# Tuning a minibinder against a Nitrospira HicB antitoxin

How does a small protein grip a surface that is both oily and charged? The site here, on a type II toxin-antitoxin system HicB family antitoxin from an unclassified Nitrospira, mixes aromatic and aliphatic side chains with acidic and basic ones. A binder has to cover the oily parts without burying charges that have no partner.

The target: MNVMTLGNMKAKIVFDQDAELFRGEILGLTGSADFYGKTVAELKREFKKSLKVYLDECALRTIAPYKSYSGKFVAWVGPDIHEMISIAAADENQTLNAWVKDTLTQAVSSYERT

The 74-residue starting binder: NKKYEFYFGIDKEGSVYAAMLIDKNEEAREVFRAVFRTLVKIKHLLEDEDYDEEELEELIEEARELIEELEELI

The predicted pose of the binder on its target:
Amino acid sequence: MNVMTLGNMKAKIVFDQDAELFRGEILGLTGSADFYGKTVAELKREFKKSLKVYLDECALRTIAPYKSYSGKFVAWVGPDIHEMISIAAADENQTLNAWVKDTLTQAVSSYERT
Amino acid sequence: NKKYEFYFGIDKEGSVYAAMLIDKNEEAREVFRAVFRTLVKIKHLLEDEDYDEEELEELIEEARELIEELEELI
Repeated sequence: MNVMTLGNMKAKIVFDQDAELFRGEILGLTGSADFYGKTVAELKREFKKSLKVYLDECALRTIAPYKSYSGKFVAWVGPDIHEMISIAAADENQTLNAWVKDTLTQAVSSYERT
Repeated sequence: NKKYEFYFGIDKEGSVYAAMLIDKNEEAREVFRAVFRTLVKIKHLLEDEDYDEEELEELIEEARELIEELEELI
């Protein structure tokens, strides 16, 4: 997944075959704001404009523009995977929660580019 | 009153922009994205001095239908 950064904001970049353009999908918003462009420079410009419009509209309507995440969620992995990750965590002297956190941290590290 | 508000517009530089302010319905989001994509396609078609008028008419009708669909979802 390609991610573009503008300040503290990130957008997922995908090629939209129907439009034959790159689409940016701004992440972390309570709603949705997209942008399109052909080049990196255009995408950055449109990212900034789209974010500004979204924030301005939220301010006008007194809507909180950013999602907040608690860091907690529930996942159903099935009994076999549950047993395997529990064994792995015990073998590494970690709680299941710590093992899962470390594993997920490594899995998402490829998306963290500044 | 509706749970979702959306906005589409064009700035004076010709950039098409859009926002959906409350995004809890995946179906509505996908239709919203389709509307925006269609508007962007129209903008780019019009940048060609020899644009295909039949293609433009088809895109406008598509946008109209998608906007009606979006309004029914929110």

Every structure and binding change below comes from computation, not from experiment. Each step mutates the best design so far and is compared with it.

Step 1. The binder's M20, on its second strand, makes a backbone-to-backbone hydrogen bond with target S32. Is M20L affinity-enhancing, affinity-reducing or affinity-neutral? Result: affinity-neutral in the prediction, so methionine stays. Leucine keeps the hydrogen bond, which does not involve the side chain, and adds packing against S32 to no clear benefit.

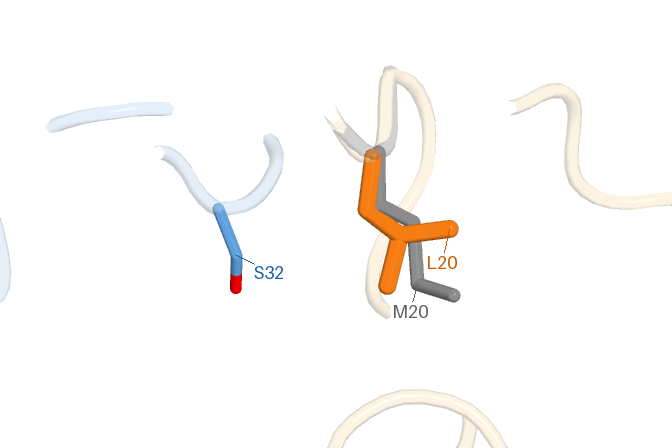
M20L beside target S32, with the old side chain in gray, the new one in orange and target residues in blue. Each close-up shows one of several predicted models, with close polar atoms joined by dashes; the text follows the consensus of the predictions, so the two can differ.

Step 2. K41, on the binder's first helix, forms a salt bridge with target D18 and rests on target A19. Does K41H bring a gain, a loss or no real change? Result: a predicted loss, and lysine stays. The variant has no reliably placed complex, so its contacts cannot be read. Histidine, shorter and mostly uncharged, is plausibly a poor partner for this acidic loop.

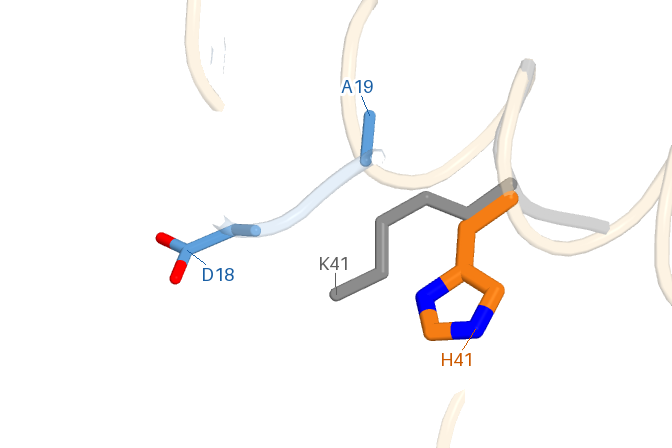
K41H with target D18 and A19.

Step 3. F32, on the same binder helix, only grazes target S32. How does the F32W variant bind? Result: more tightly, by prediction, and F32W is carried forward. Tryptophan lies against target S32, A33 and D34. Its larger ring probably spans a gap that phenylalanine leaves open.

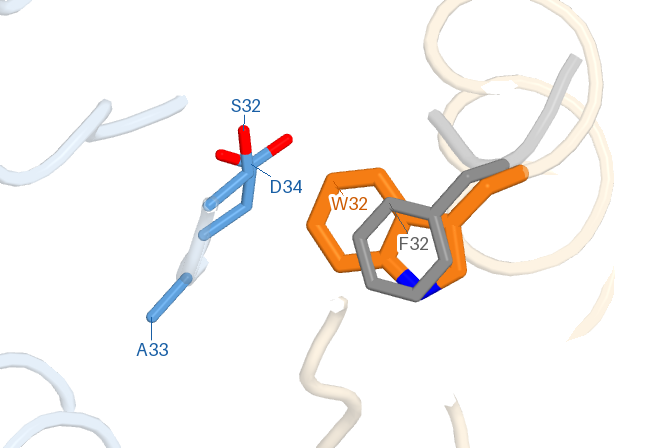
F32W with target S32, A33 and D34.

Step 4. One turn along, the binder's F36 packs against target strand residues D34, F35 and Y36. Does F36H enhance affinity, reduce it or leave it alone? Result: it enhances predicted affinity and is kept. Histidine touches D34 and Y36 but not F35. Elsewhere, binder Y17 picks up target K49, and binder R37 leaves Y36. A polar ring may be a better neighbor for the D34 carboxylate.

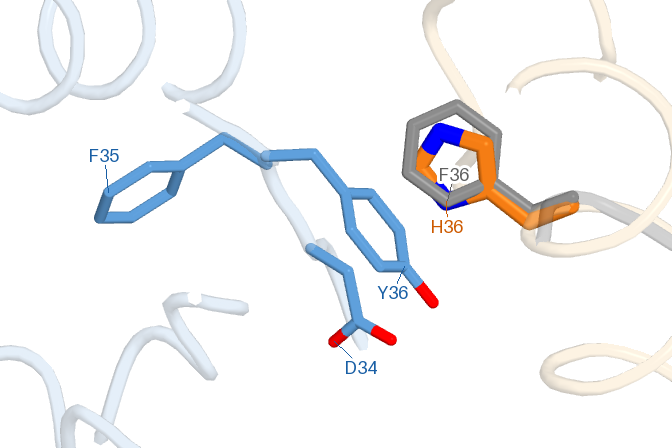
F36H with target D34, F35 and Y36.

Step 5. Binder M20 still has its backbone bond to target S32. Say we make M20L now, with W32 and H36 in place: gain, loss or no real change? Result: a computed gain, and leucine is adopted. The backbone bond persists, while binder I22 loses contact with target I63. These contacts do not explain the gain, but the contrast with step 1 suggests that a mutation's value can depend on the rest of the design.

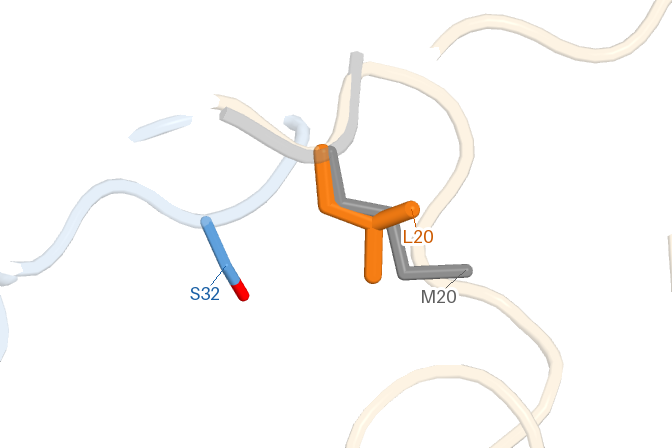
M20L beside target S32.

Step 6. I22, in the loop after the binder's second strand, now has no stable contact with the target. How does I22P compare? Result: it is predicted to bind more weakly and is dropped. Proline brushes target T30 and G31, and binder D23 gains a backbone hydrogen bond with T30. Proline's rigidity may cost the loop more than that bond repays.

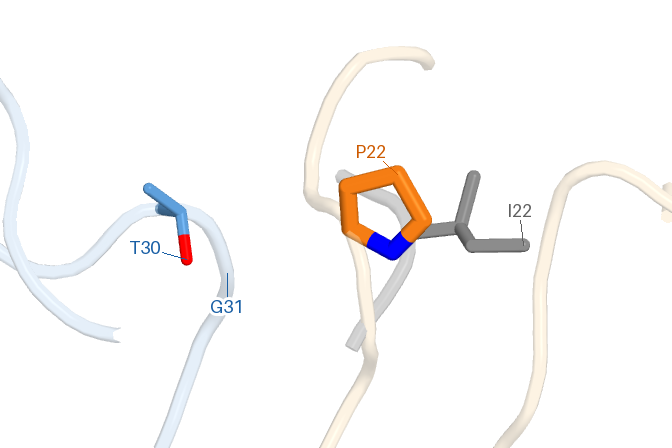
I22P with target T30 and G31.

Step 7. The binder's A19, on the second strand, sits against Y54 in a target helix. Is A19F enhancing, reducing or neutral? Result: affinity-reducing in the model, so alanine remains. Phenylalanine reaches target A33, V53, Y54 and E57, but binder Y7 loses V53 and E57, and binder L21 loses E57. The ring seems to make its contacts at its neighbors' expense.

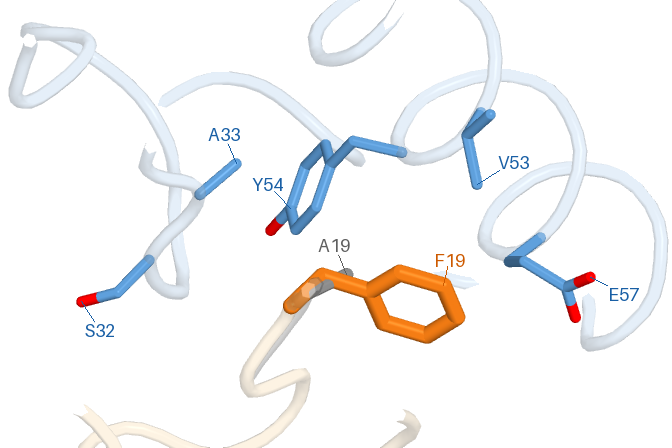
A19F with target S32, A33, V53, Y54 and E57.

Step 8. R33, on the binder's first helix, forms salt bridges with target E25 and D34. It also packs against E25 and the like-charged R23. Would R33W be a gain, a loss or no real change? Result: a large predicted loss, and arginine stays. Tryptophan touches only R23, and binder R37 shifts, losing packing on target D16 and gaining a salt bridge with D18. The lost pairing with E25 and D34 likely outweighs any relief from repulsion.

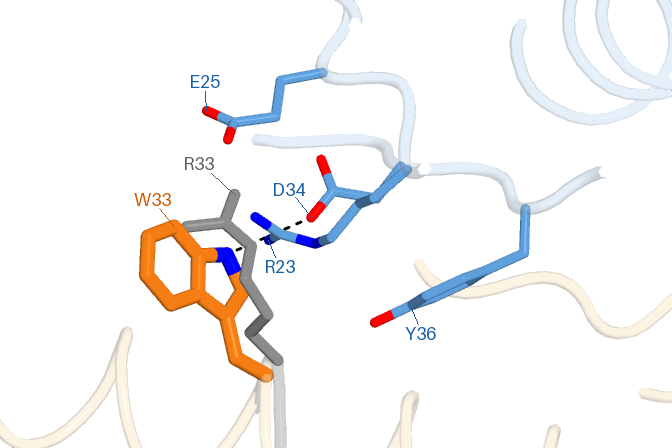
R33W with target R23, E25, D34 and Y36.

Step 9. Binder K41 still pairs with target D18 and rests on target A19. How does K41R bind? Result: about as well as the best design so far, by prediction, so lysine is retained. Arginine keeps the A19 contact and trades the salt bridge for a hydrogen bond to the D18 backbone. Together with step 2, this suggests that a long, positive side chain matters more than the exact bond.

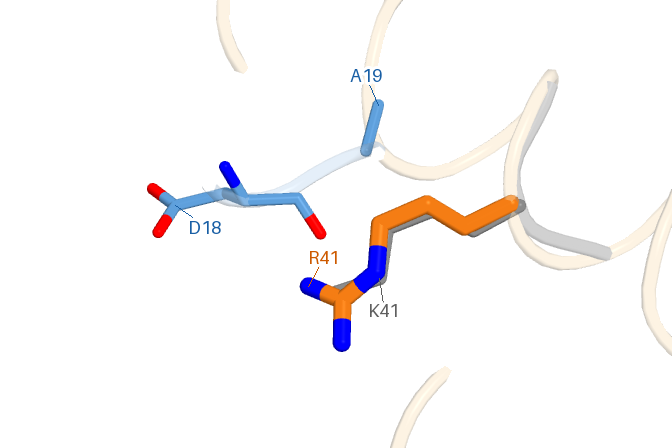
K41R with target D18 and A19.

Step 10. F6, on the binder's first strand, makes no lasting target contact. Is F6L enhancing, reducing or neutral? Result: it reduces predicted affinity and is set aside. Leucine makes no lasting contact either, and binder R37 gains a salt bridge with target D18. The interface offers no explanation, though phenylalanine may support the binder's own fold.

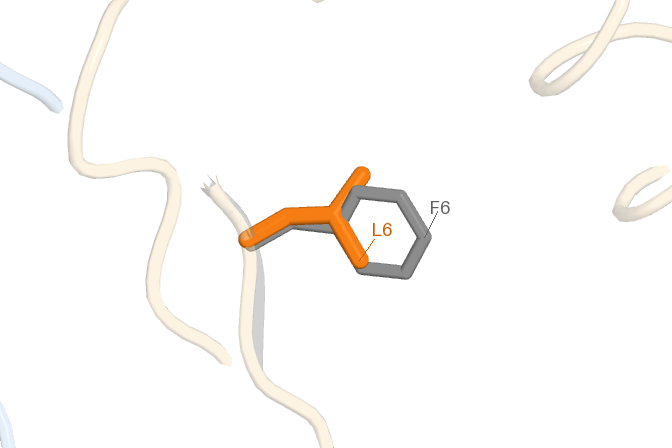
F6L, with no target residue close enough to be drawn.

Step 11. A18, on the binder's second strand, lightly touches target S32, A33, D34 and S50. Does A18Y give a gain, a loss or no real change? Result: a large computed loss, so alanine stays. Tyrosine packs against target V53. Binder H44 loses target L21, while binder R37 gains a salt bridge with D18. The space around the alanine is probably too tight for a ring.

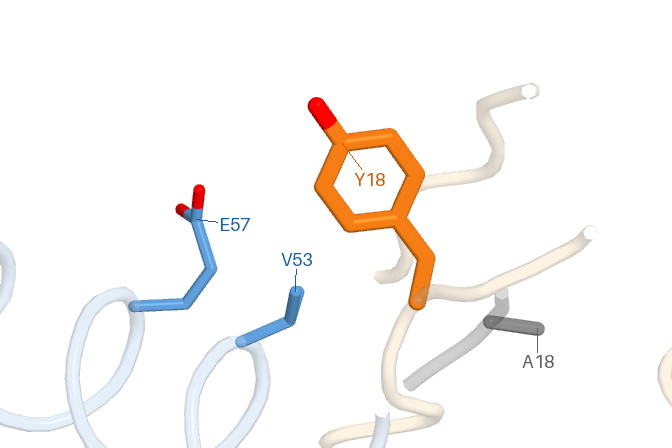
A18Y with target V53 and E57.

Step 12. Binder W32 covers target S32, A33 and D34. How does the reversion W32F bind? Result: more weakly in the prediction, and tryptophan remains. Phenylalanine reaches only S32, which binder L20 now also packs against. As in step 3, the broader ring appears to suit this stretch better.

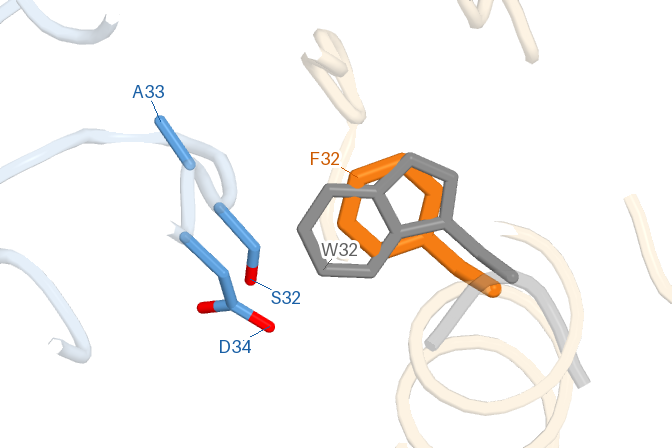
W32F with target S32, A33 and D34.

Step 13. The binder's L21, in the loop just past the second strand, packs against target Y54, E57 and R61. Is L21F enhancing, reducing or neutral? Result: affinity-enhancing by prediction, and it is carried forward. Phenylalanine keeps those contacts and adds target C58 and I63, probably filling this partly oily patch more completely. Elsewhere, binder Y17 gains target S50, binder R37 pairs with D18, and binder D23 lets go of G31 and S32.

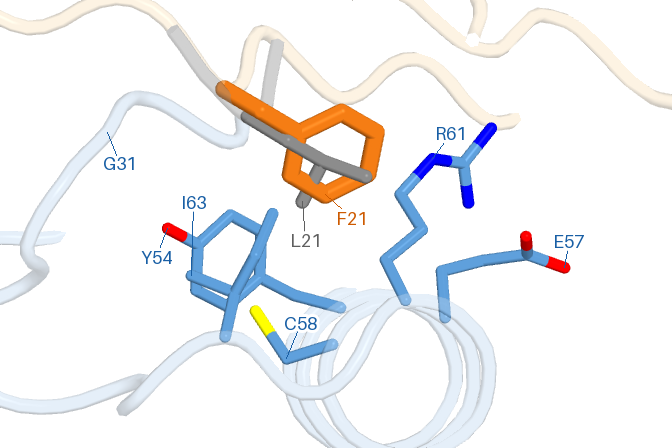
L21F with target G31, Y54, E57, C58, R61 and I63.

Step 14. Y17, on the binder's second strand, lies against K49, S50 and V53 of the target helix. Is Y17L a gain, a loss or no real change? Result: a predicted gain, and leucine is kept. It touches K49 and V53 but not S50. A compact aliphatic side chain may fit better against valine and the hydrocarbon stem of lysine.

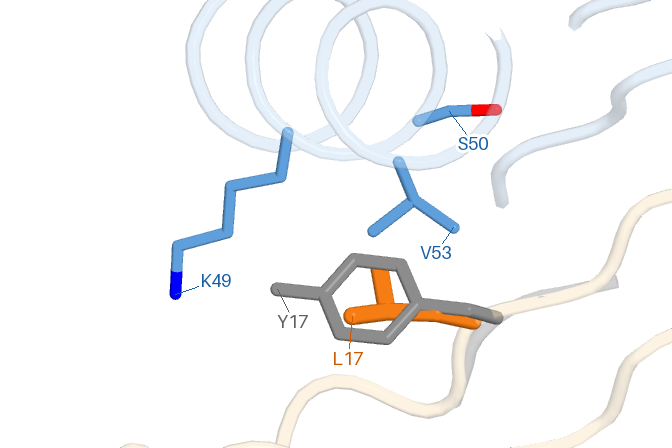
Y17L with target K49, S50 and V53.

Step 15. The binder's A19 still rests on target Y54. How does A19V compare? Result: modelled binding is weaker, so alanine stays. Valine touches Y54 too, but binder F21 loses that residue, and binder R37 loses the target's A19. As in step 7, added bulk seems to push neighbors out of place.

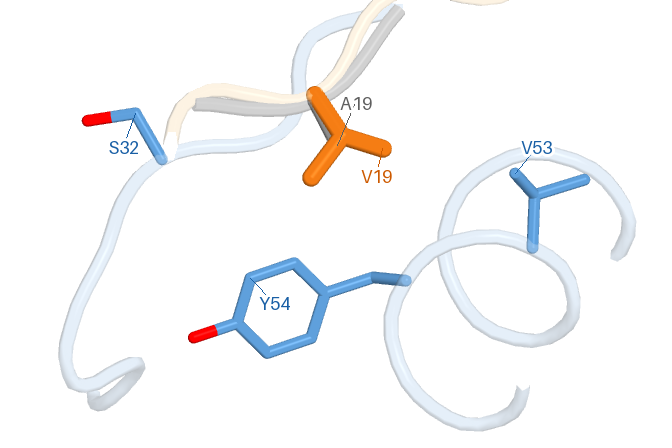
A19V with target S32, V53 and Y54.

Step 16. D23, in the binder's loop, now only skims target T30. Is D23L enhancing, reducing or neutral? Result: strongly affinity-reducing in the prediction, and it is discarded. Leucine skims T30 in much the same way, so contacts do not account for the drop. Aspartate may help shape the loop or suit its exposure to water.

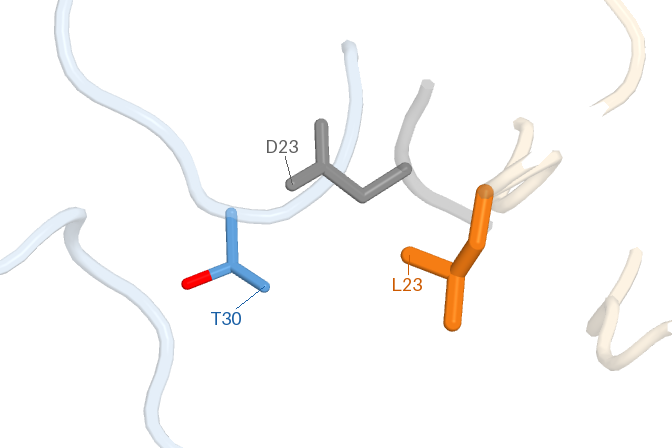
D23L beside target T30.

Step 17. R37, on the binder's first helix, packs against target D16, D18 and A19, forms a salt bridge with D16, and lies near the like-charged R23. Would R37W bring a gain, a loss or no real change? Result: a large predicted loss, and arginine stays. Tryptophan settles against target A19, L21 and Y36. The D16 salt bridge disappears, and binder K41 loses both D18 and A19. New oily contacts apparently cannot replace this charge pairing.

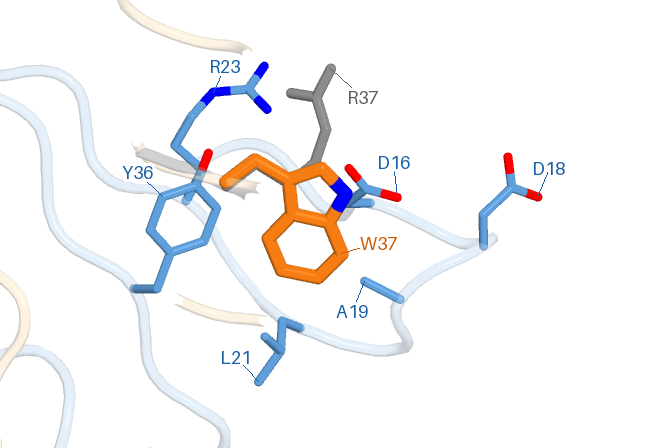
R37W with target D16, D18, A19, L21, R23 and Y36.

The best design overall is the one from step 14, carrying Y17L+M20L+L21F+F32W+F36H. It is predicted to bind far better than the starting design, with a confidently modelled interface.

Its sequence: NKKYEFYFGIDKEGSVLAALFIDKNEEAREVWRAVHRTLVKIKHLLEDEDYDEEELEELIEEARELIEELEELI

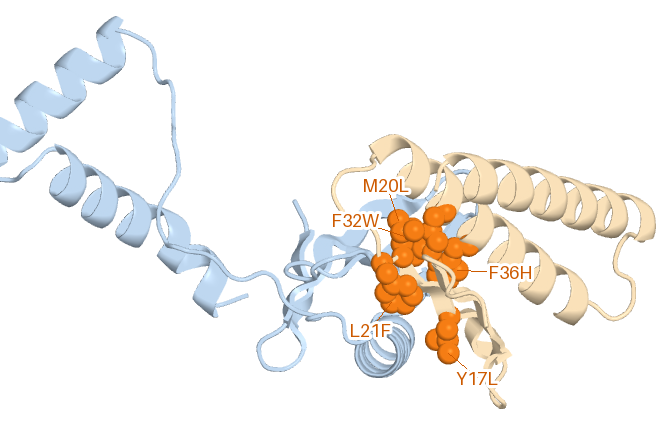
The final complex, with the target in pale blue, the binder in pale orange and side chains that differ from the start as orange spheres.

So what does this target want? Along its helix, the predictions favor leucine at binder position 17, against target K49 and V53, and phenylalanine at 21, reaching from target Y54 to I63. Between them, binder positions 18 and 19 do best as alanine among the residues tried. Position 20 supplies a backbone bond to target S32, with leucine preferred once W32 and H36 are present. Binder D11, E13 and S15 add polar contacts with target K49, and S15 with E46, though none was varied.

On the binder's first helix, the predictions favor a broad tryptophan at 32, over target S32 to D34, and histidine at 36, beside target D34 and Y36. They also favor long, positive side chains facing the target's acids: arginine at 33 for E25 and D34, arginine at 37 for D16, and lysine or arginine at 41 near D18.

They argue against swapping those charges for rings, adding bulk at binder positions 18 or 19, and putting proline at 22. Binder F6 and D23 are also best left in place, even though they hardly meet the target.